The target is an FHA domain-containing protein, and the binder was an antibody Fv aimed at a patch of its loops and neighboring strands. All structures and binding outcomes here were computed, and none was measured.

Target sequence: MFKLSCNDSQTSIPDGSDLKLGRAQSNDIVCDDREASRFHGEFKVQSGQLTYRDLESTNGTLVNGEKVAPYMWQILTDGHTVQIGDWVATVVVVEEKASTSAKREHKLPMPTVDPAGPTSASEVTGRHVIPPELRADK

Starting Fv, numbered sequentially along each chain: VH: DVQLQESGPGLVKPSQSLSLTCTVTGYSITSRSALNWIRQFPGNKLEWMGYISFDGYSFYNPSLKSRISITRDTSKNQFFLQLNSVTTEDTATYYCAIMKEYLNYWGQGTLVTVSA VL: DIVLTQSPTIMSVSPGEKVTLTCSASSSIFILQIYWYQQKPGSSPKVWIYSGSKLASGVPARFSGSGSGTSYSLTISSMEAEDAASYFCLQSHNNTLTFGGGTKLELK

Folding the sequences together gives this model.
């Protein structure tokens, strides 16, 4: 099981989960830093692998101290970091526990409704748009 | 209208260095994107060589890391490939490409032959 | 490292036939890491399908992408002459890109 440790708090990331990260309160993980975009990135867990990608944020993301390209999935393991400005989160790998109720609680405390923006989509519906000048090459 | 153009020598001798320039027009290389080099061997296999990000940070294919360098000159809107200690196995068509979510823009490619 | 295997290396199909091009990964990957590029002779590759299933701008609706785990596919519901090309799968992983070996799709 993966946890994301930031300051004094931890967020569990259950297998099969899709957690949004950003400054907007509708994200599953809220980053208060001024350099965070409202919808900055996302975490996914599949087949025991934790991954992160930047969703074409204004100021980018550092993964293990290195700036990453937008939309490219970054594999994260124990001790790896995700940083936006001064906000830093560290991956903690813990032994599997038989607690199914806790993972739903982490999902539920954040509003899942986002009537103002497309933050509920794990797809980048508003951000998959290639700048108009880029479409000509397709 | 975004255009990429590769330039450099078409023939390089073994053990020398291969140096290529990608000249970009219609797109600023300081924009949020990654500036890539990809090569295509005889037989059509593609290999990603590396990129330099918009803020100057570089990543390389591990198989090439000991002999590759990708750099840029933002004042000329150009980026560069240097591949040291080439062998005949480095004979390929070399592409520069700009990536956002995917490899959006490609140059037309330039053939580099490594031959004694 | 992940190895992406595309087979067959060459596939010949008649107009109107359904085409399925496969990309097999040496270990399990995310569908969102998979991309497909089309290349015609004398031209550079261009994106055809991104994030596993999204069609690039201008790609005909007869194309689709799917897959999970170690097995991914590009499907053409009905082969057209203009679809004859080489197709490469690509994985985006940890700031690196890995291409499959490609399949040349020919019109019979």
């Amino acid at each position: 099981m993966f946890k994301l440790s930031c300051n004094d708090s931890q967020t569990s990331i259950p297998d099969g989960s899709d957690l949004k990260l950003g400054r907007a309160q509708s994200n599953d993980i809220v980053c208060d830093d001024r350099e965070a975009s409202r919808f900055h990135g996302e975490f996914k867990v599949q087949s025991g692998q934790l991954t992160y990608r930047d969703l074409e944020s204004t100021n980018g993301t550092l993964v293990n101290g290195e700036k990453v390209a937008p939309y490219m999935w970054q594999i994260l393991t124990d001790g790896h970091t995700v940083q936006i400005g001064d906000w830093v989160a560290t991956v903690v790998v813990v032994e599997e526990k038989a607690s199914t109720s806790a993972k739903r609680e982490h999902k539920l405390p954040m509003p899942t409704v986002d009537p103002a923006g497309p933050t509920s989509a794990s797809e980048v519906t508003g951000r998959h748009v290639i700048p108009p000048e880029l479409r000509a090459d397709k | 209208d975004v255009q990429l153009q590769e330039s450099g020598p078409g023939l390089v001798k073994p053990s020398q260095s291969l140096s290529l320039t990608c000249t970009v027009t219609g797109y600023s290389i300081t924009s949020r994107s990654a500036l890539n080099w990809i090569r295509q061997f005889p037989g059509n296999k593609l290999e990603w060589m590396g990129y330099i990000s918009f803020d100057g940070y570089s990543f390389y294919n591990p198989s090439l890391k000991s002999r590759i360098s990708i750099t840029r000159d933002t004042s000329k809107n150009q980026f560069f490939l240097q591949l040291n200690s080439v062998t005949t196995e480095d004979t390929a068509t070399y592409y520069c490409a700009i990536m956002k979510e995917y490899l959006n823009y490609w140059g037309q490619g330039t053939l580099v032959t490594v031959s004694a | 490292d992940i190895v992406l295997t595309q087979s067959p290396t060459i596939m010949s199909v008649s107009p109107g036939e359904k085409v399925t091009l496969t990309c097999s990964a040496s270990s399990s990957i995310f569908i969102l890491q998979i991309y497909w590029y089309q290349q015609k002779p004398g031209s550079s590759p261009k994106v055809w399908i991104y994030s596993g299933s999204k069609l690039a701008s201008g790609v005909p609706a007869r194309f689709s992408g799917s897959g999970s785990g170690t097995s991914y596919s590009l499907t053409i519901s009905s082969m057209e002459a203009e679809d004859a090309a080489s197709y490469f799968c690509l994985q985006s992983h940890n700031n690196t890109l890995t291409f499959g070996g490609g399949t040349k799709l020919e019109l019979k």

In the starting model, heavy-chain Asp55 and Lys100 formed salt bridges with target Lys67 and Glu56. The light chain lay along the target's Met72 to Ile75 stretch and reached Lys44, Gln46 and Thr51.

With heavy-chain Arg32→Gly and Ala34→Leu in CDR-H1, the first variant was predicted to engage the target better than the start. Arginine's hydrogen bonds to the backbone of target Ser57 and Thr58 disappeared, but leucine reached target Ala69 and Pro70, where alanine had made no steady contact. The pose shifted, and light-chain Gln33 gained a hydrogen bond to the target Trp73 backbone. The added nonpolar contact may have outweighed the loss, though neither change was tested alone. This became the working design.

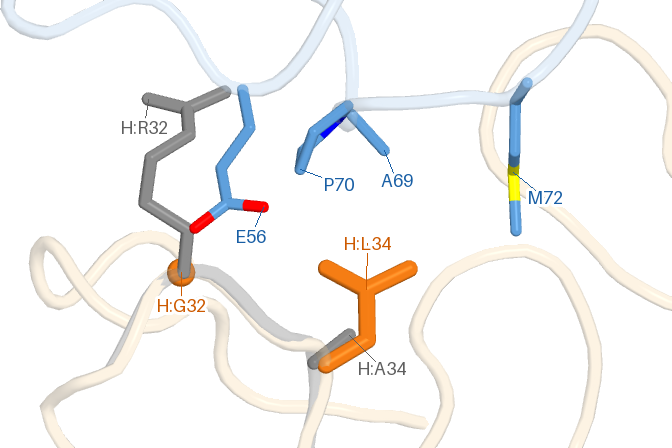
Heavy-chain Arg32→Gly and Ala34→Leu near target Glu56, Ala69 and Pro70, with old side chains gray, new ones orange and target residues blue. Throughout, dashed lines are the polar contacts of just the one model drawn; the text counts only contacts that most of the models share.

For heavy-chain Tyr57→Phe in CDR-H2, the predicted call was no real difference. Both rings rested against target Lys67, suggesting the hydroxyl contributed little. Tyrosine stayed.

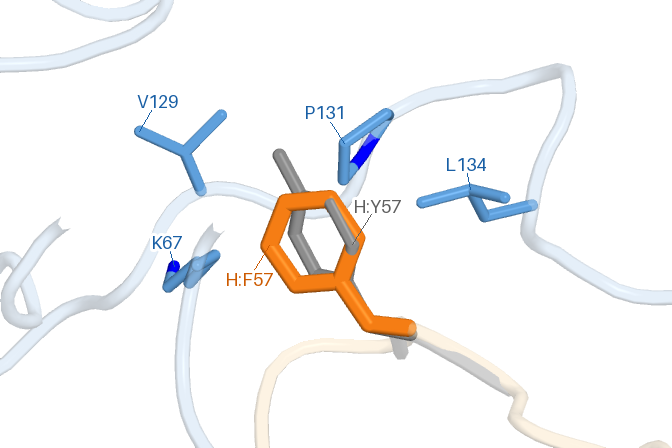
Heavy-chain Tyr57→Phe beside target Lys67 and Val129.

Light-chain Leu32→Trp (CDR-L1) with Leu97→Ser (CDR-L3) probably impaired binding, according to the prediction. Tryptophan kept leucine's contacts with target Lys44 and Trp73, reached Gln46 and hydrogen-bonded to Thr51. Serine, however, only grazed target Met72, which leucine had covered, and light-chain Gln33 lost its backbone bond. Either the added bulk or the lost nonpolar cover could have been responsible.

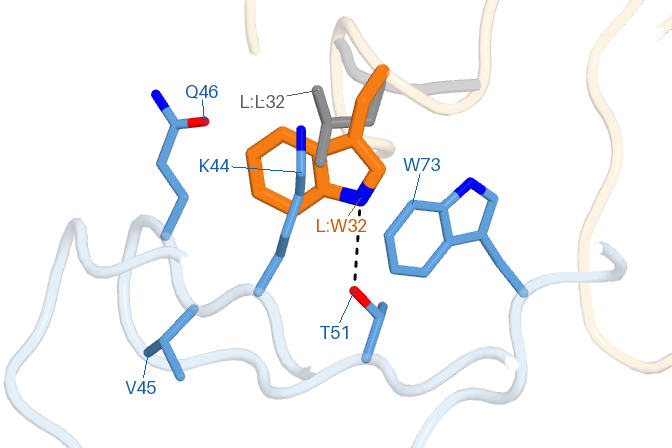
Light-chain Leu32→Trp among target Lys44, Gln46, Thr51 and Trp73.

In the variant with heavy-chain Lys100→Trp (CDR-H3) and light-chain Gln33→Tyr (CDR-L1), predicted engagement faded sharply. No reliable pose emerged, so the new contacts were unknown. The changes removed the side chains that had paired with target Glu56 and the Trp73 backbone, and losing both polar links may have been too much.

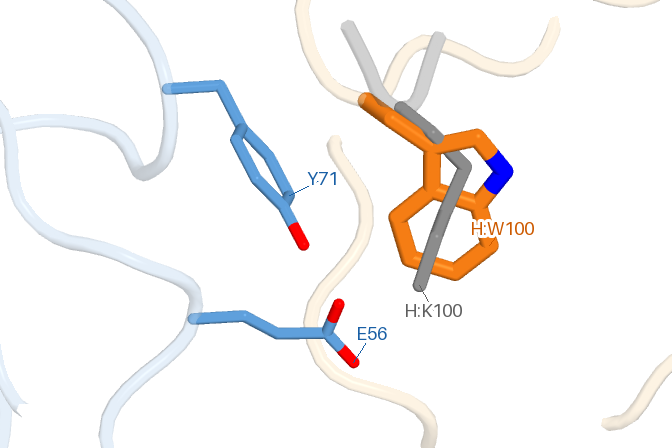
Heavy-chain Lys100→Trp laid onto the earlier pose, near target Glu56 and Tyr71.

After light-chain Phe30→Arg and Leu32→Ala, the binder was expected to lose a great deal of affinity. Phenylalanine had lain against target Gln46 and Thr51, and leucine against Lys44 and Trp73. This variant could not be placed with confidence either. Plausibly, alanine left Trp73 uncovered, or arginine sat poorly near the positive Lys44.

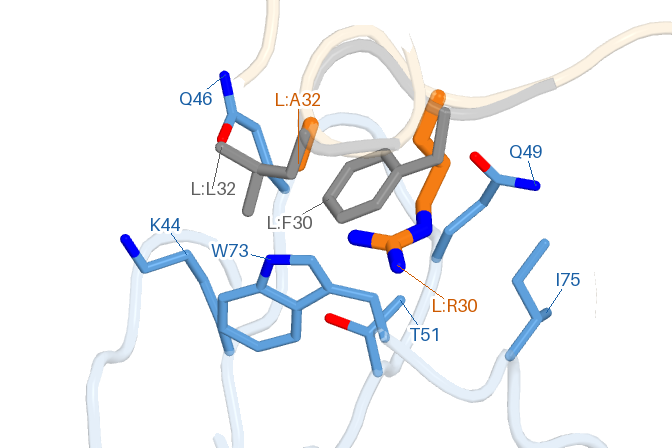
Light-chain Phe30→Arg and Leu32→Ala laid onto the earlier pose, near target Lys44, Gln46, Thr51 and Trp73.

Heavy-chain Lys100→Trp with light-chain Leu32→Tyr seemingly lowered the modelled affinity. The heavy-chain tryptophan gave up the salt bridge to target Glu56 for glancing contacts. Tyrosine added contact with target Gln46 and a hydrogen bond to Thr51, while light-chain Gln33 again lost its backbone bond. Both aromatic replacements for light-chain Leu32 had thus touched more of the target without yielding a better variant.

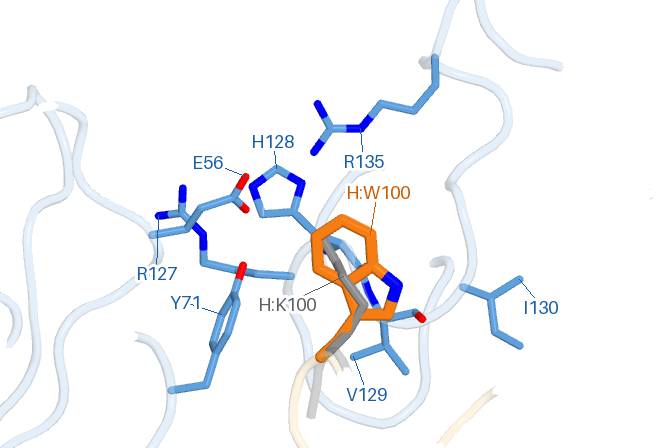
Heavy-chain Lys100→Trp near target Glu56, Tyr71, Val129 and Ile130.

With heavy-chain Phe59→Trp in CDR-H2, the target was predicted to be engaged better than by the working design. Phenylalanine had only brushed target Lys67, whereas tryptophan lay across Lys67, Val68 and Ala69. The larger ring probably covered enough nonpolar surface to outweigh a lost hydrogen bond from light-chain Asn95 to the target Lys67 backbone. This single change was carried forward.

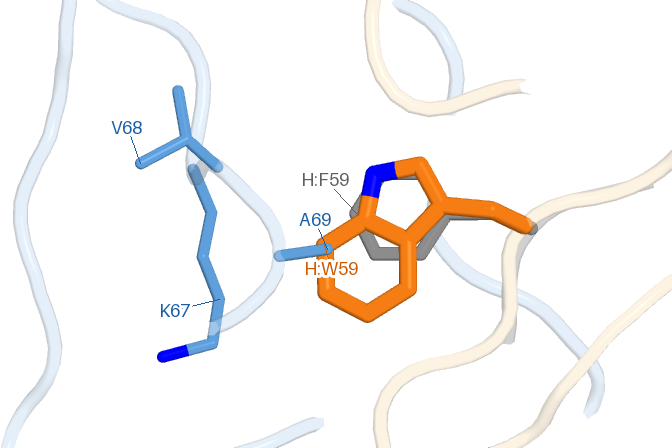
Heavy-chain Phe59→Trp beside target Lys67, Val68 and Ala69.

For heavy-chain Tyr57→Arg with light-chain Ser92→Asn (CDR-L3), the computed call was weaker binding. Arginine kept the contact with target Lys67 but put one positive charge beside another, and the salt bridge from heavy-chain Asp55 disappeared. Asparagine pressed closer to target Met72 than serine had and bonded to the Trp73 backbone as light-chain Gln33 let go. Charge repulsion was a reasonable suspect.

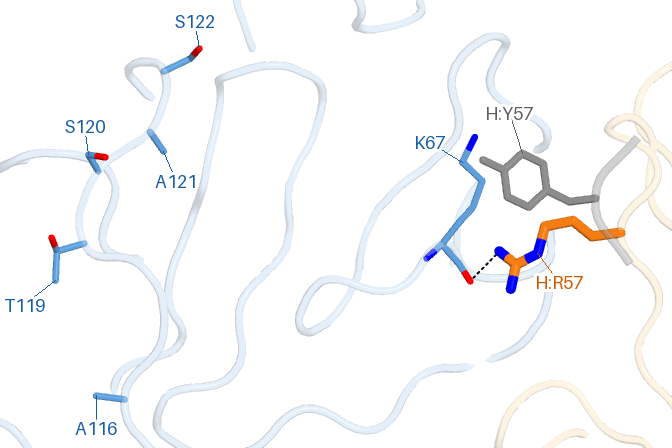
Heavy-chain Tyr57→Arg beside target Lys67.

Heavy-chain Leu34→Ile with Tyr51→Trp (CDR-H2) probably made little difference to predicted binding. Both new residues still met target Ala69, but isoleucine lost Pro70 and tryptophan lost Met72. New hydrogen bonds from light-chain Asn94 and Asn95 to the target backbone may have offset these and other losses. The working design was kept.

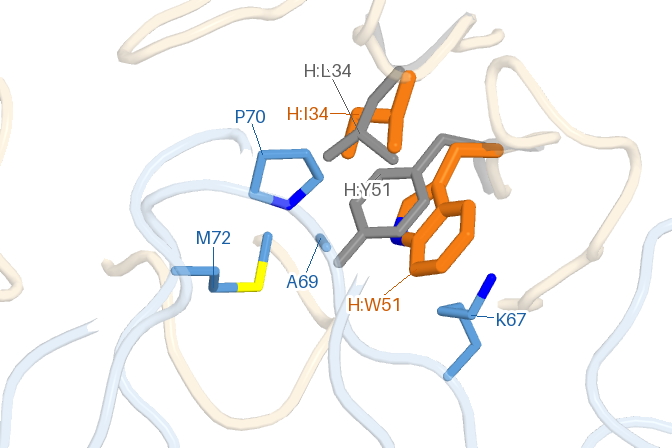
Heavy-chain Leu34→Ile and Tyr51→Trp near target Ala69, Pro70 and Met72.

With heavy-chain Tyr51→Arg and Tyr57→Pro, modelled engagement dropped steeply. Arginine kept target Met72 but left Ala69, proline made no steady contact where tyrosine had met Lys67, and heavy-chain Trp59 came off target Val68 and Ala69. Proline may have distorted CDR-H2, and a charged group was likely a poor match for this nonpolar patch.

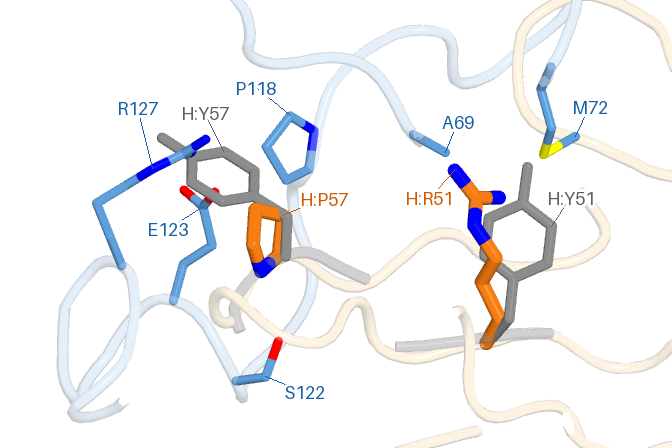
Heavy-chain Tyr51→Arg and Tyr57→Pro, with target Ala69 and Met72.

After heavy-chain Ser33→Lys (CDR-H1) and light-chain Leu97→Phe, a loss in affinity was predicted. Where serine had hardly reached target Glu56, lysine formed a salt bridge and also hydrogen-bonded to Tyr71. Phenylalanine kept leucine's contact with target Met72. Apart from light-chain Phe30 leaving target Gln46, the contacts offered little explanation.

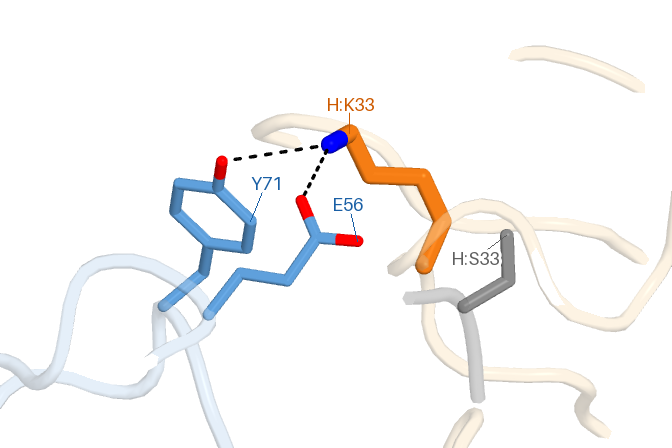
Heavy-chain Ser33→Lys beside target Glu56 and Tyr71.

Heavy-chain Gly56→Thr (CDR-H2) with light-chain Asn95→Gly (CDR-L3) appeared to give lower computed affinity. Neither residue at heavy-chain position 56 made steady contact. Asparagine had nestled against target Val68 and Ala69 and hydrogen-bonded to Gln74 and the Ala69 backbone, all of which glycine lost. That seemed the likelier cause, although threonine could also have strained its loop.

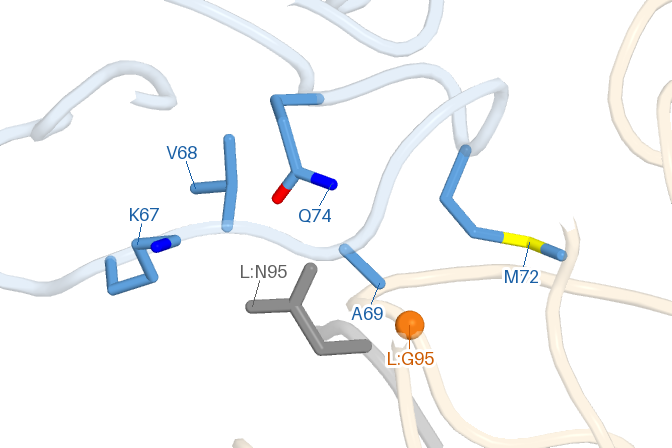
Light-chain Asn95→Gly near target Val68, Ala69 and Gln74.

With light-chain Ile31→Val (CDR-L1) and Ser92→His, the target was predicted to be engaged less well. Valine, like isoleucine, only skimmed target Gln46. Histidine made fuller contact with target Met72, but heavy-chain Met99 lost that residue and light-chain Gln33 lost its backbone bond. Both larger replacements for light-chain Ser92 had coincided with losing this bond, hinting at limited room.

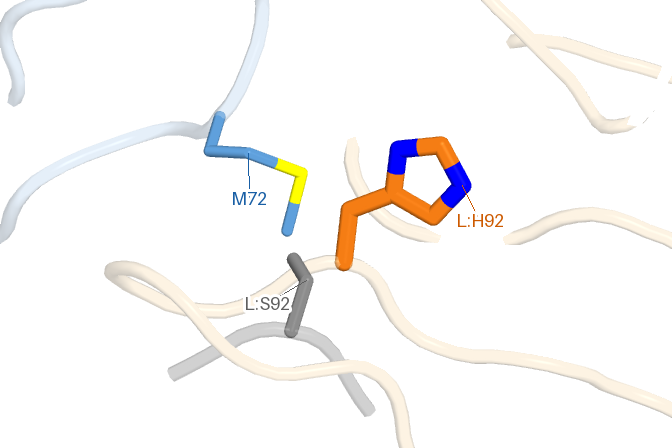
Light-chain Ser92→His beside target Met72.

For light-chain Phe30→Ser with Asn94→Gly (CDR-L3), the predicted call was stronger binding. Serine kept only target Ile75, giving up phenylalanine's contacts with Gln46, Gln49 and Thr51. Glycine hydrogen-bonded through its backbone to target Gln74, where asparagine had no steady contact by then. Light-chain Asn95 lost its bond to target Gln74 and regained one to the Lys67 backbone. The smaller residues may have let the loops settle better, though their separate effects were unknown. Both were carried forward.

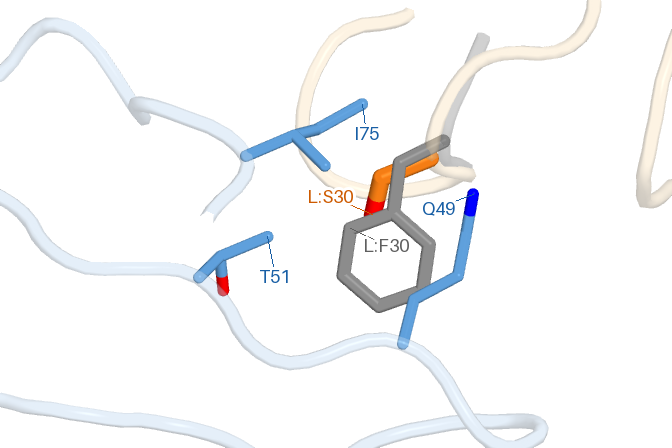
Light-chain Phe30→Ser near target Gln49, Thr51 and Ile75.

Heavy-chain Tyr57→Asp with light-chain Leu97→Met probably left predicted binding about the same. Aspartate traded tyrosine's contacts with target Lys67 and Val129 for a salt bridge to Lys67, and methionine still covered target Met72. The pose was different, which made any accounting tentative, and neither change was kept.

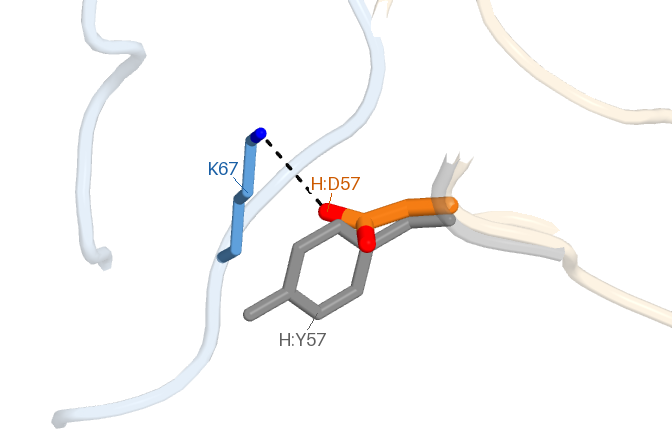
Heavy-chain Tyr57→Asp beside target Lys67.

In the variant with heavy-chain Lys100→Asp and light-chain Gly94→Trp, modelled engagement weakened. Aspartate lost the salt bridge to target Glu56, as expected for a like charge. Tryptophan reached target Val63 and His80 but lacked glycine's backbone bond to Gln74. Either loss could have mattered.

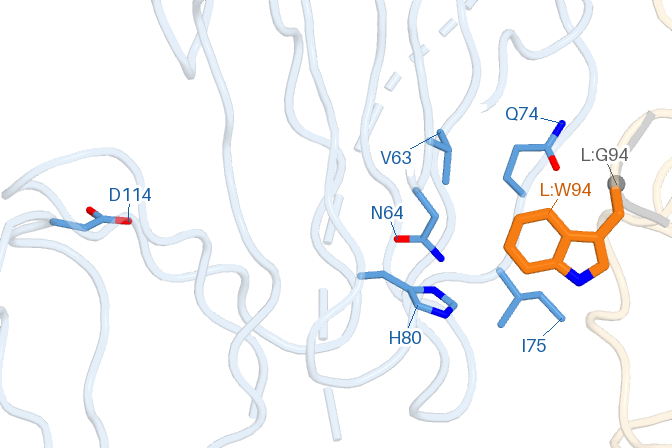
Light-chain Gly94→Trp near target Val63, Gln74 and His80.

The best design overall carried heavy-chain Arg32→Gly, Ala34→Leu and Phe59→Trp, plus light-chain Phe30→Ser and Asn94→Gly. It was predicted to bind far better than the start, with moderate confidence in the modelled interface.

Final Fv: VH: DVQLQESGPGLVKPSQSLSLTCTVTGYSITSGSLLNWIRQFPGNKLEWMGYISFDGYSWYNPSLKSRISITRDTSKNQFFLQLNSVTTEDTATYYCAIMKEYLNYWGQGTLVTVSA VL: DIVLTQSPTIMSVSPGEKVTLTCSASSSISILQIYWYQQKPGSSPKVWIYSGSKLASGVPARFSGSGSGTSYSLTISSMEAEDAASYFCLQSHGNTLTFGGGTKLELK

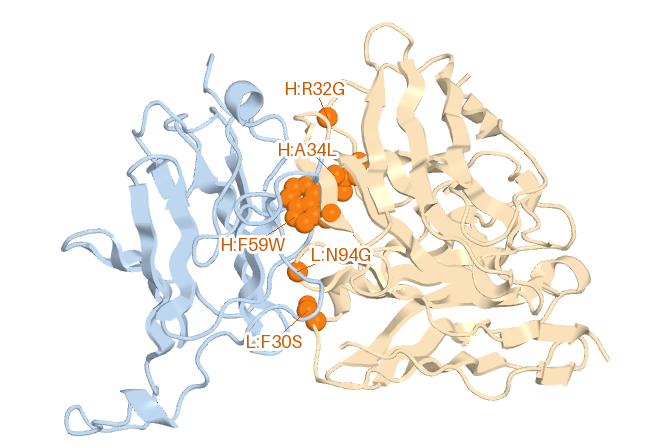
The final complex, with the target pale blue, the binder pale orange and side chains that differ from the start as orange spheres.

Overall, the predictions favored nonpolar cover for the target's Lys67 to Pro70 stretch, from heavy-chain Leu34, an aromatic at 51 and Trp59, the only gain traced to a single change. They favored complementary charges around it, with heavy-chain Asp55, Lys100 and Glu101 facing target Lys67, Glu56 and Arg53. Every variant replacing that lysine fared worse, always alongside another change. Heavy-chain position 57 tolerated an aromatic or an acid.

On the light chain, the models preferred medium-sized hydrophobic residues at 32 and 97, against target Trp73 and Met72, with Gln33 and Asn95 bonding to the target backbone and small residues at 30, 92 and 94. The things to avoid, all inferred from paired changes, were arginine or proline at heavy-chain 57, arginine at heavy-chain 51 or light-chain 30, and either enlarging light-chain Leu32 to an aromatic or trimming it to alanine.